Q: The target is a bacterial ASCH domain-containing protein, and the binder is a 93-residue minibinder.

Target: MAIISFAKTLKEYKAGIKFCTRRDWAYRQFKMWRQFWFDGKITHDAYDKSPRNGGIKIGEFELTCKPYREYLWEMPLSDLKLEGGMCNTFPEFCELIGKKPHEIVTVIRFNPLPEVKP

Starting binder: DDDDERDRKALRSFRRYLKKRIKLIRKELRRRKRRIRRGEGDADDEAAVEQLEFFLEAMKENYRRIKRSPNVEEDIRRSRRASDHWLEQLLGQ

Folding the sequences together gives this model.
Amino acid sequence: MAIISFAKTLKEYKAGIKFCTRRDWAYRQFKMWRQFWFDGKITHDAYDKSPRNGGIKIGEFELTCKPYREYLWEMPLSDLKLEGGMCNTFPEFCELIGKKPHEIVTVIRFNPLPEVKP
Amino acid sequence: DDDDERDRKALRSFRRYLKKRIKLIRKELRRRKRRIRRGEGDADDEAAVEQLEFFLEAMKENYRRIKRSPNVEEDIRRSRRASDHWLEQLLGQ
Repeated sequence: MAIISFAKTLKEYKAGIKFCTRRDWAYRQFKMWRQFWFDGKITHDAYDKSPRNGGIKIGEFELTCKPYREYLWEMPLSDLKLEGGMCNTFPEFCELIGKKPHEIVTVIRFNPLPEVKP
Repeated sequence: DDDDERDRKALRSFRRYLKKRIKLIRKELRRRKRRIRRGEGDADDEAAVEQLEFFLEAMKENYRRIKRSPNVEEDIRRSRRASDHWLEQLLGQ
């Protein structure tokens, strides 16, 4: 069972408008997530921050495709919205995640399943 | 060897592609900057200038990276696709 923390996009995840995330993961971590997909383990836990820092589970998410790696600027500009819409431009997004356009990131696409209580 | 020659040919073609794209970016930058200097610019013009300057630098940095890439042809193919997509968004269709 794996987790993803949505600390920087917590509101967007909770609002159900975040459908992908880009992570600066080591190749080993990318391969692990890729293996989850091939093993049929598509549902995972969403946290508000790292559990090591007192983060709590705030819902789940379901992978919609296999995890993949790409150069950051290979991001379609429509993904600025799917990332949660917190950035209006690609340069803002690069600054938010601290990466340059030519750097490799892991892309996780998913359907958010935030915990909804009446 | 044959792979090295193939890479050099691919890089020459890619350089021509980039030169053309950089020319388009610089033309649009001049147009928008002129509007701003004349007091005719708006927030969209300012945002476009910032994005176009960022993209211009990213293209130059990426070319330098690709020259040293172990997968020149694949990196060129991916870079052309990304650049075309970016330019369609920034320069309009």

Where do they meet?

A: Binder helices 2 and 3 cover a largely hydrophobic patch around the target's Y71, W73, L77, F90, P91 and P101, bordered by its E74 and H102. All structures and outcomes here are computed, and none is confirmed by experiment.

Q: With the starting binder as our template, what does R65L in helix 2 do?

A: The mutant ranks far lower. Arginine hydrogen-bonds to the target's Y71 and rests against it and H102. With leucine there is no reliable pose, so the cause is unclear.

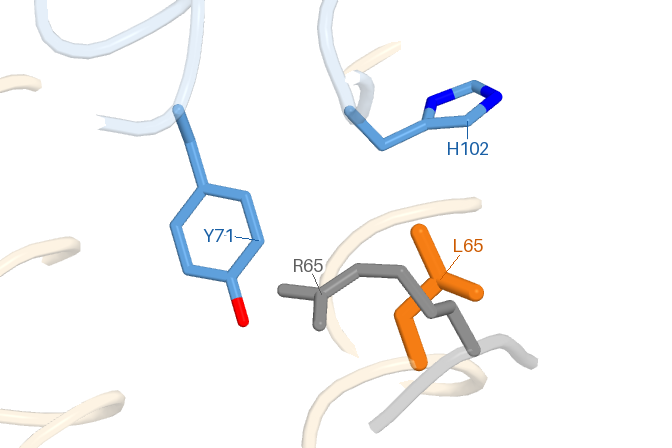
R65L beside target Y71 and H102, with the old side chain gray, the new one orange and target residues blue. Only one of the repeated predictions is pictured each time, with dashes for its possible hydrogen bonds; the description keeps to bonds found in a majority of the models.

Q: What about S79F in helix 3?

A: The ranking is essentially unchanged, so the template stays. Serine only grazes the target's W73, whereas phenylalanine packs against it. The binder's F55 loses that same ring, so the shifts may cancel.

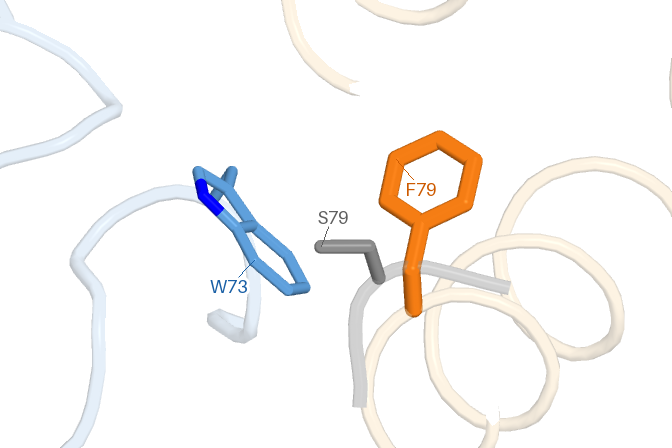
S79F with target W73.

Q: And A82Q, also in helix 3?

A: The modelled interaction gets weaker. Glutamine touches the target's W73 and E74 as alanine does, but binder helix 2 loses contacts with target P91, C94 and P101. The larger side chain may nudge the binder out of place.

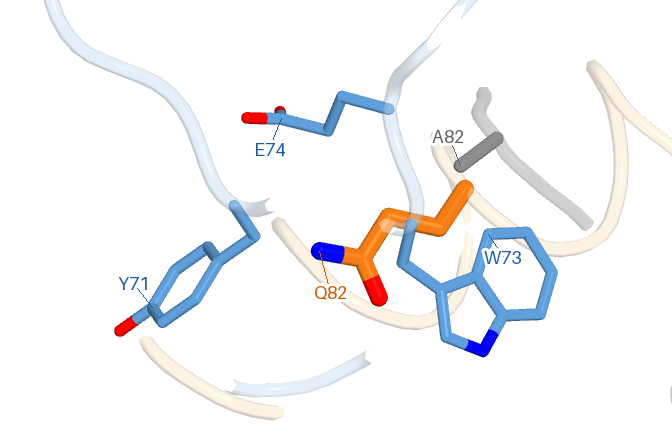
A82Q near target Y71, W73 and E74.

Q: How does its neighbor S83V fare?

A: It ranks lower. Valine turns a glancing touch on the target's W73 into packing, while binder Q51 leaves target P91 and bonds to the F90 backbone. These changes don't clearly explain the drop.

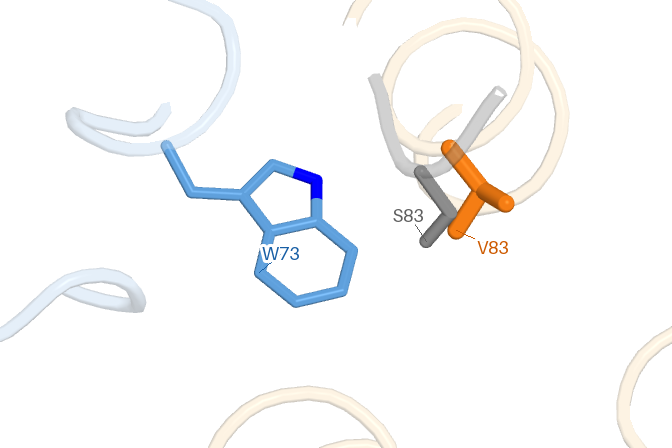
S83V with target W73.

Q: What happens with Q51A in helix 2?

A: The rank falls sharply, and no trustworthy pose emerges. Glutamine lies against the target's T89 and P91, which alanine may be too short to reach.

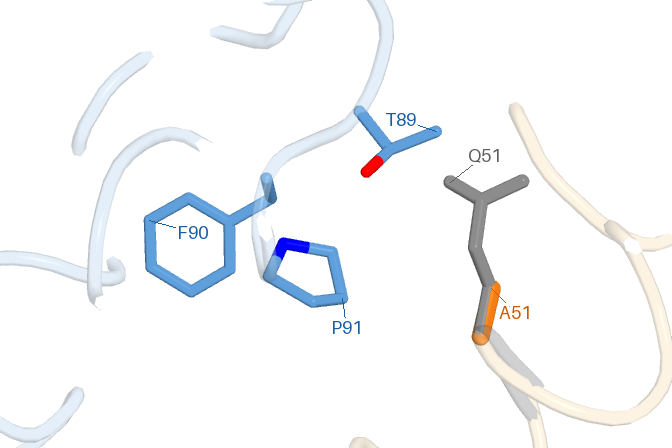
Q51A laid onto the template's pose, near target T89, F90 and P91.

Q: And A58G, further along that helix?

A: The modelled interaction gets much weaker, with no dependable placement. Alanine's methyl group sits on the target's P101. Glycine removes it and may also loosen the helix.

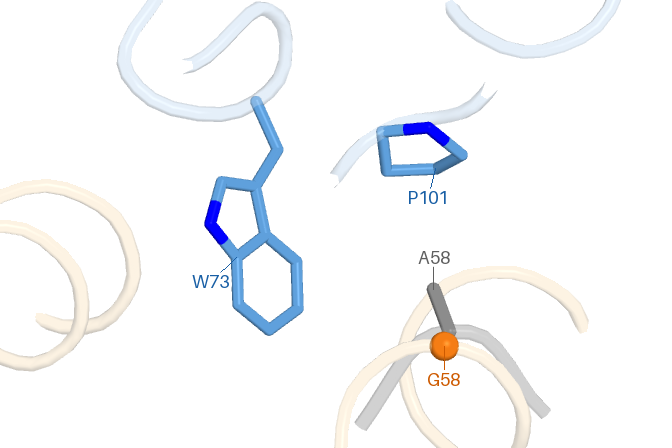
A58G near target W73 and P101.

Q: What does A58K give?

A: This mutant ranks far lower too, again without a convincing pose. A long, charged lysine probably fits poorly where the methyl group meets the target's P101.

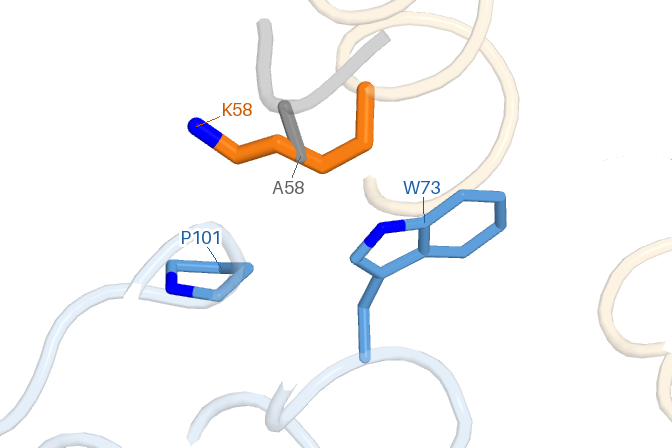
A58K near target W73 and P101.

Q: How about Q51M?

A: The modelled interaction is much weaker, and the pose is uncertain. Methionine is about as long as glutamine, so reaching the target's T89 and P91 seems insufficient. The polar amide may matter too.

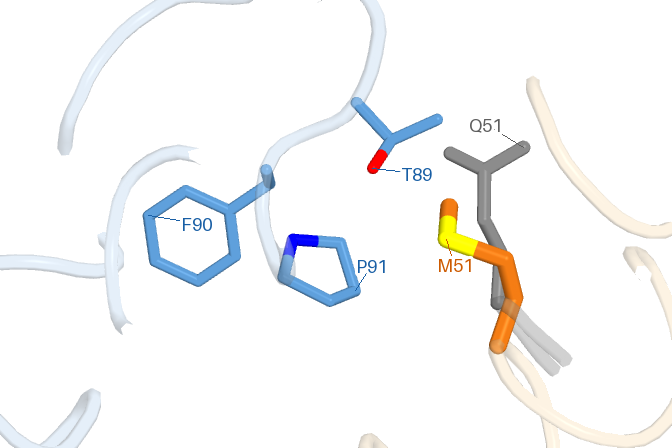
Q51M near target T89, F90 and P91.

Q: What comes of R81E in helix 3?

A: It ranks far lower, with no reliable pose. Arginine forms a salt bridge with the target's E74, and glutamate presumably turns that attraction into repulsion.

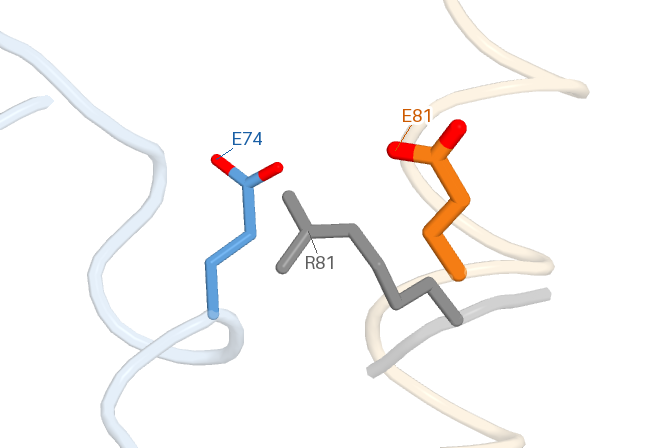
R81E with target E74.

Q: And R65P?

A: It ranks higher and becomes the template. Proline keeps the contact with the target's H102 but gives up Y71, so arginine's hydrogen bond is dispensable. Binder F55 now reaches target F90 and P91, and binder R78 trades packing on Y71 for a bond to the target's R69 backbone. Proline may reshape the helix and reseat the binder in a way leucine does not.

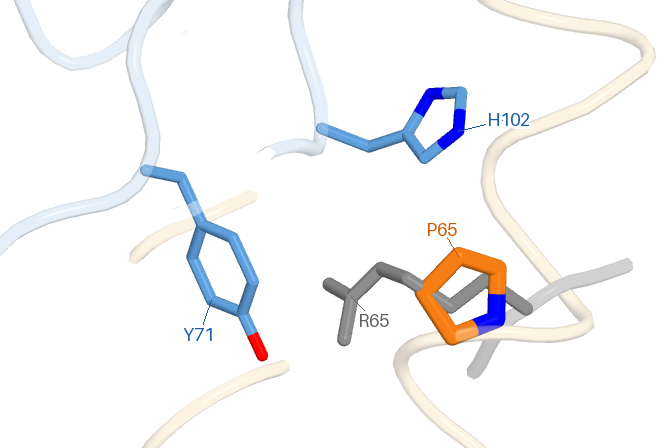
R65P near target Y71 and H102.

Q: On this template, what does F54A in helix 2 do?

A: The modelled interaction weakens greatly, leaving no credible pose. The phenylalanine ring spans the target's F90, P91, C94 and P101, a nonpolar surface that alanine probably cannot cover.

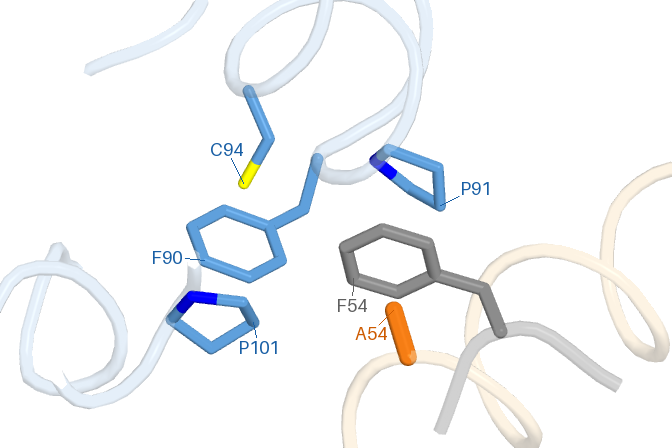
F54A near target F90, P91, C94 and P101.

Q: What about R78W in helix 3?

A: The mutant ranks far lower and cannot be placed reliably. Arginine pairs with the target's E74 and bonds to its R69 backbone. Tryptophan lacks the charge and flexibility that this polar edge appears to need.

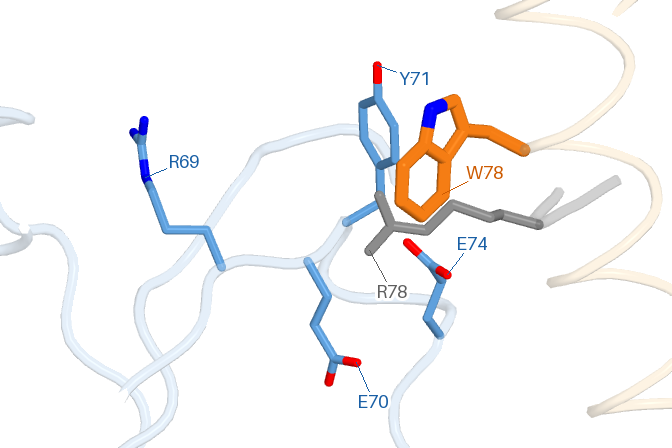
R78W near target R69, E70, Y71 and E74.

Q: And I66L in helix 2?

A: The rank drops steeply, and the pose becomes doubtful. Isoleucine only brushes the target's Y71, so the contacts don't explain such a large effect.

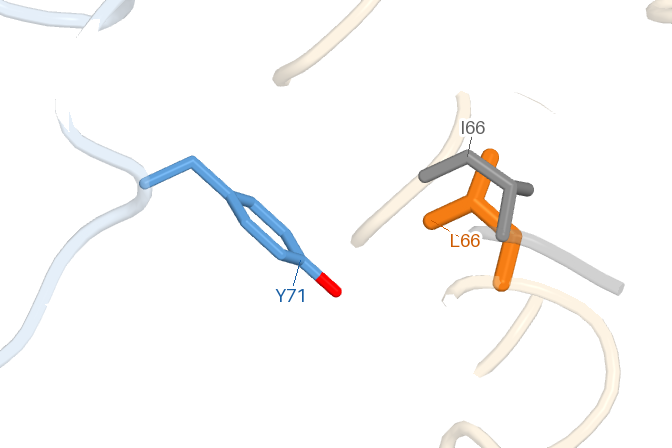
I66L with target Y71.

Q: How does H85V in helix 3 turn out?

A: The modelled interaction gets much weaker. Histidine rests on the target's P76 and hydrogen-bonds to its L77 backbone, while valine makes no lasting contact. Binder W86 also loses target M75 and P76, suggesting that histidine helps hold this stretch in place.

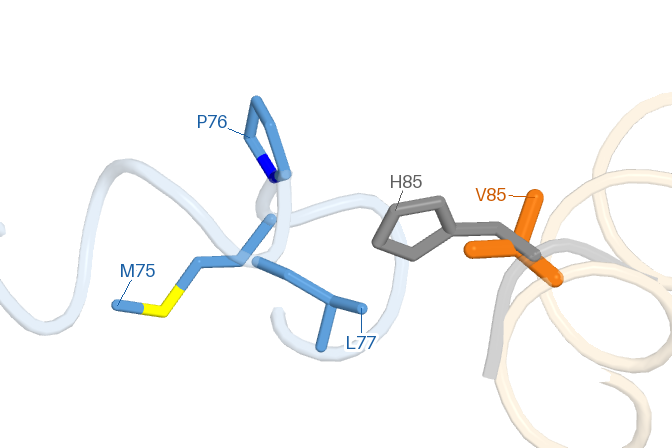
H85V near target M75, P76 and L77.

Q: What does N62A in helix 2 do?

A: The modelled interaction gets stronger, and this mutant becomes the template, with R65P retained. Asparagine touches the target's W73, whereas alanine touches both W73 and H102, and binder A58 now reaches W73 as well. The smaller, helix-friendly side chain may allow a closer fit.

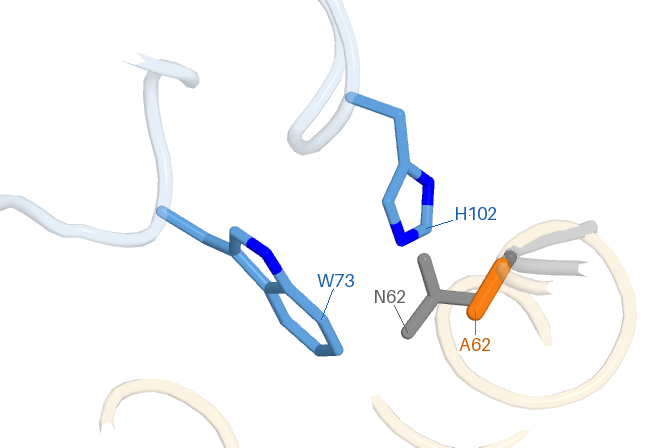
N62A near target W73 and H102.

Q: And A58I on that template?

A: It ranks far lower. Isoleucine keeps alanine's contacts with the target's W73, P101 and H102 and adds F90, but binder F55 loses W73 and F90, and binder Q51 loses P91. The extra bulk seems to displace its neighbors.

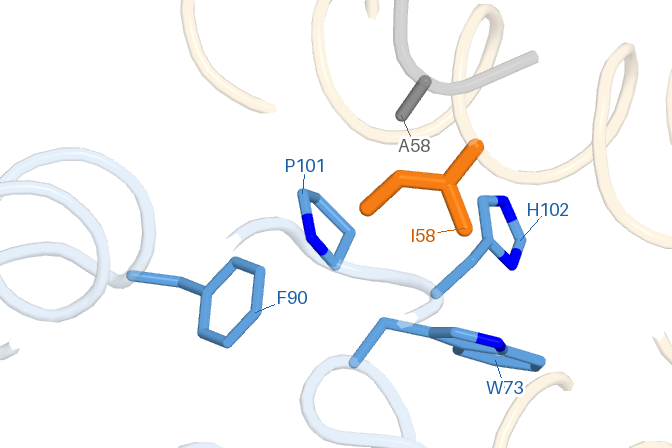
A58I near target W73, F90, P101 and H102.

Q: What about E50T in helix 2?

A: The rank holds about steady, so the template stays. Neither side chain makes lasting contact with the target, which probably explains the indifference.

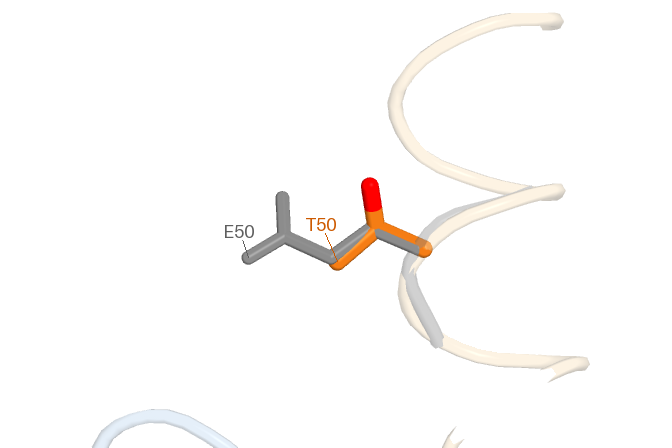
E50T, with no target residue close enough to be drawn.

Q: How does F54A fare with N62A present?

A: Once again it ranks far lower and yields no reliable pose. The ring's coverage of the target's F90, P91, C94 and P101 apparently remains necessary.

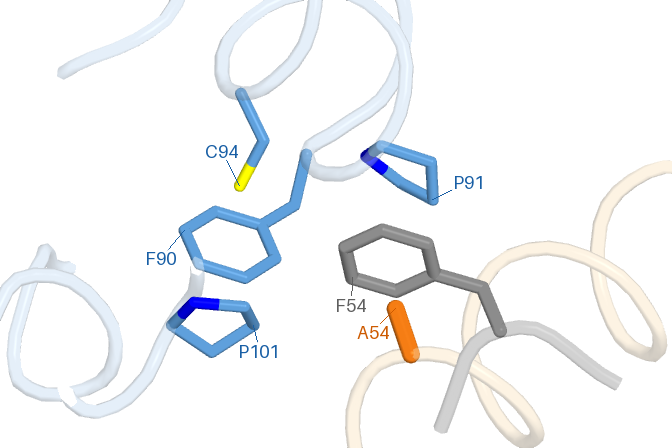
F54A near target F90, P91, C94 and P101.

Q: And A82V?

A: The modelled interaction becomes much weaker. Valine still meets the target's W73 and E74, but binder R78 loses its bond to the R69 backbone, and binder S83 and Q51 come off target W73 and P91, respectively. As with glutamine, there seems to be too little room.

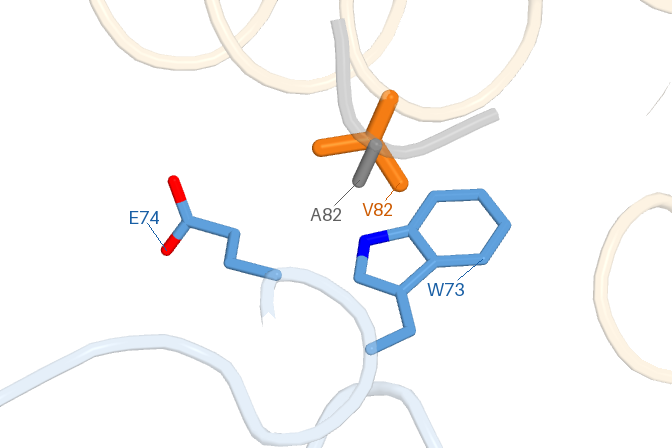
A82V near target W73 and E74.

Q: Which design is best overall?

A: The one carrying R65P+N62A, which ranks far higher than the start and has a confidently predicted interface.

Final binder: DDDDERDRKALRSFRRYLKKRIKLIRKELRRRKRRIRRGEGDADDEAAVEQLEFFLEAMKEAYRPIKRSPNVEEDIRRSRRASDHWLEQLLGQ

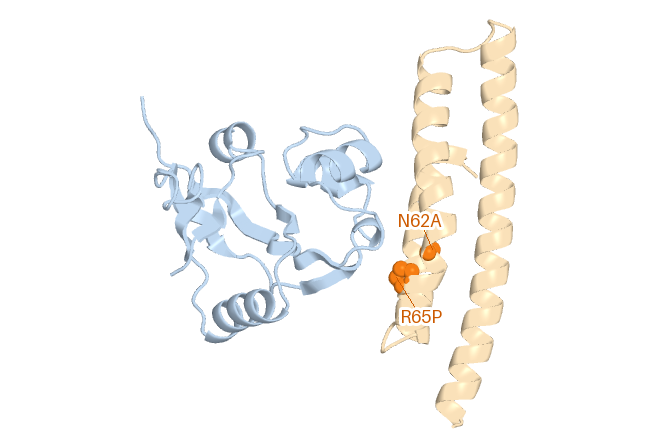
The final complex, with the target pale blue, the binder pale orange and the side chains that differ from the start as orange spheres.

Q: What does this target want from a binder?

A: The predictions favor a close fit over its hydrophobic patch. Binder F54 supplies a large ring for the target's F90, P91, C94 and P101, while binder F55, M59 and W86 add cover around target W73, L77 and F90. Binder positions 58, 62 and 82, which face the target's W73, do best with alanine. Proline is preferred at 65 and isoleucine at 66, for less clear reasons.

Around the edge, the predictions favor polar binder side chains: Q51 by the target's T89 and P91, H85 at its L77 backbone, and a positive R78 at its E74. They argue against an acid at binder position 81, glycine at 58, and anything bulkier than alanine at 58 or 82. Extra packing on the target's W73 from binder position 79 or 83 brings no predicted gain.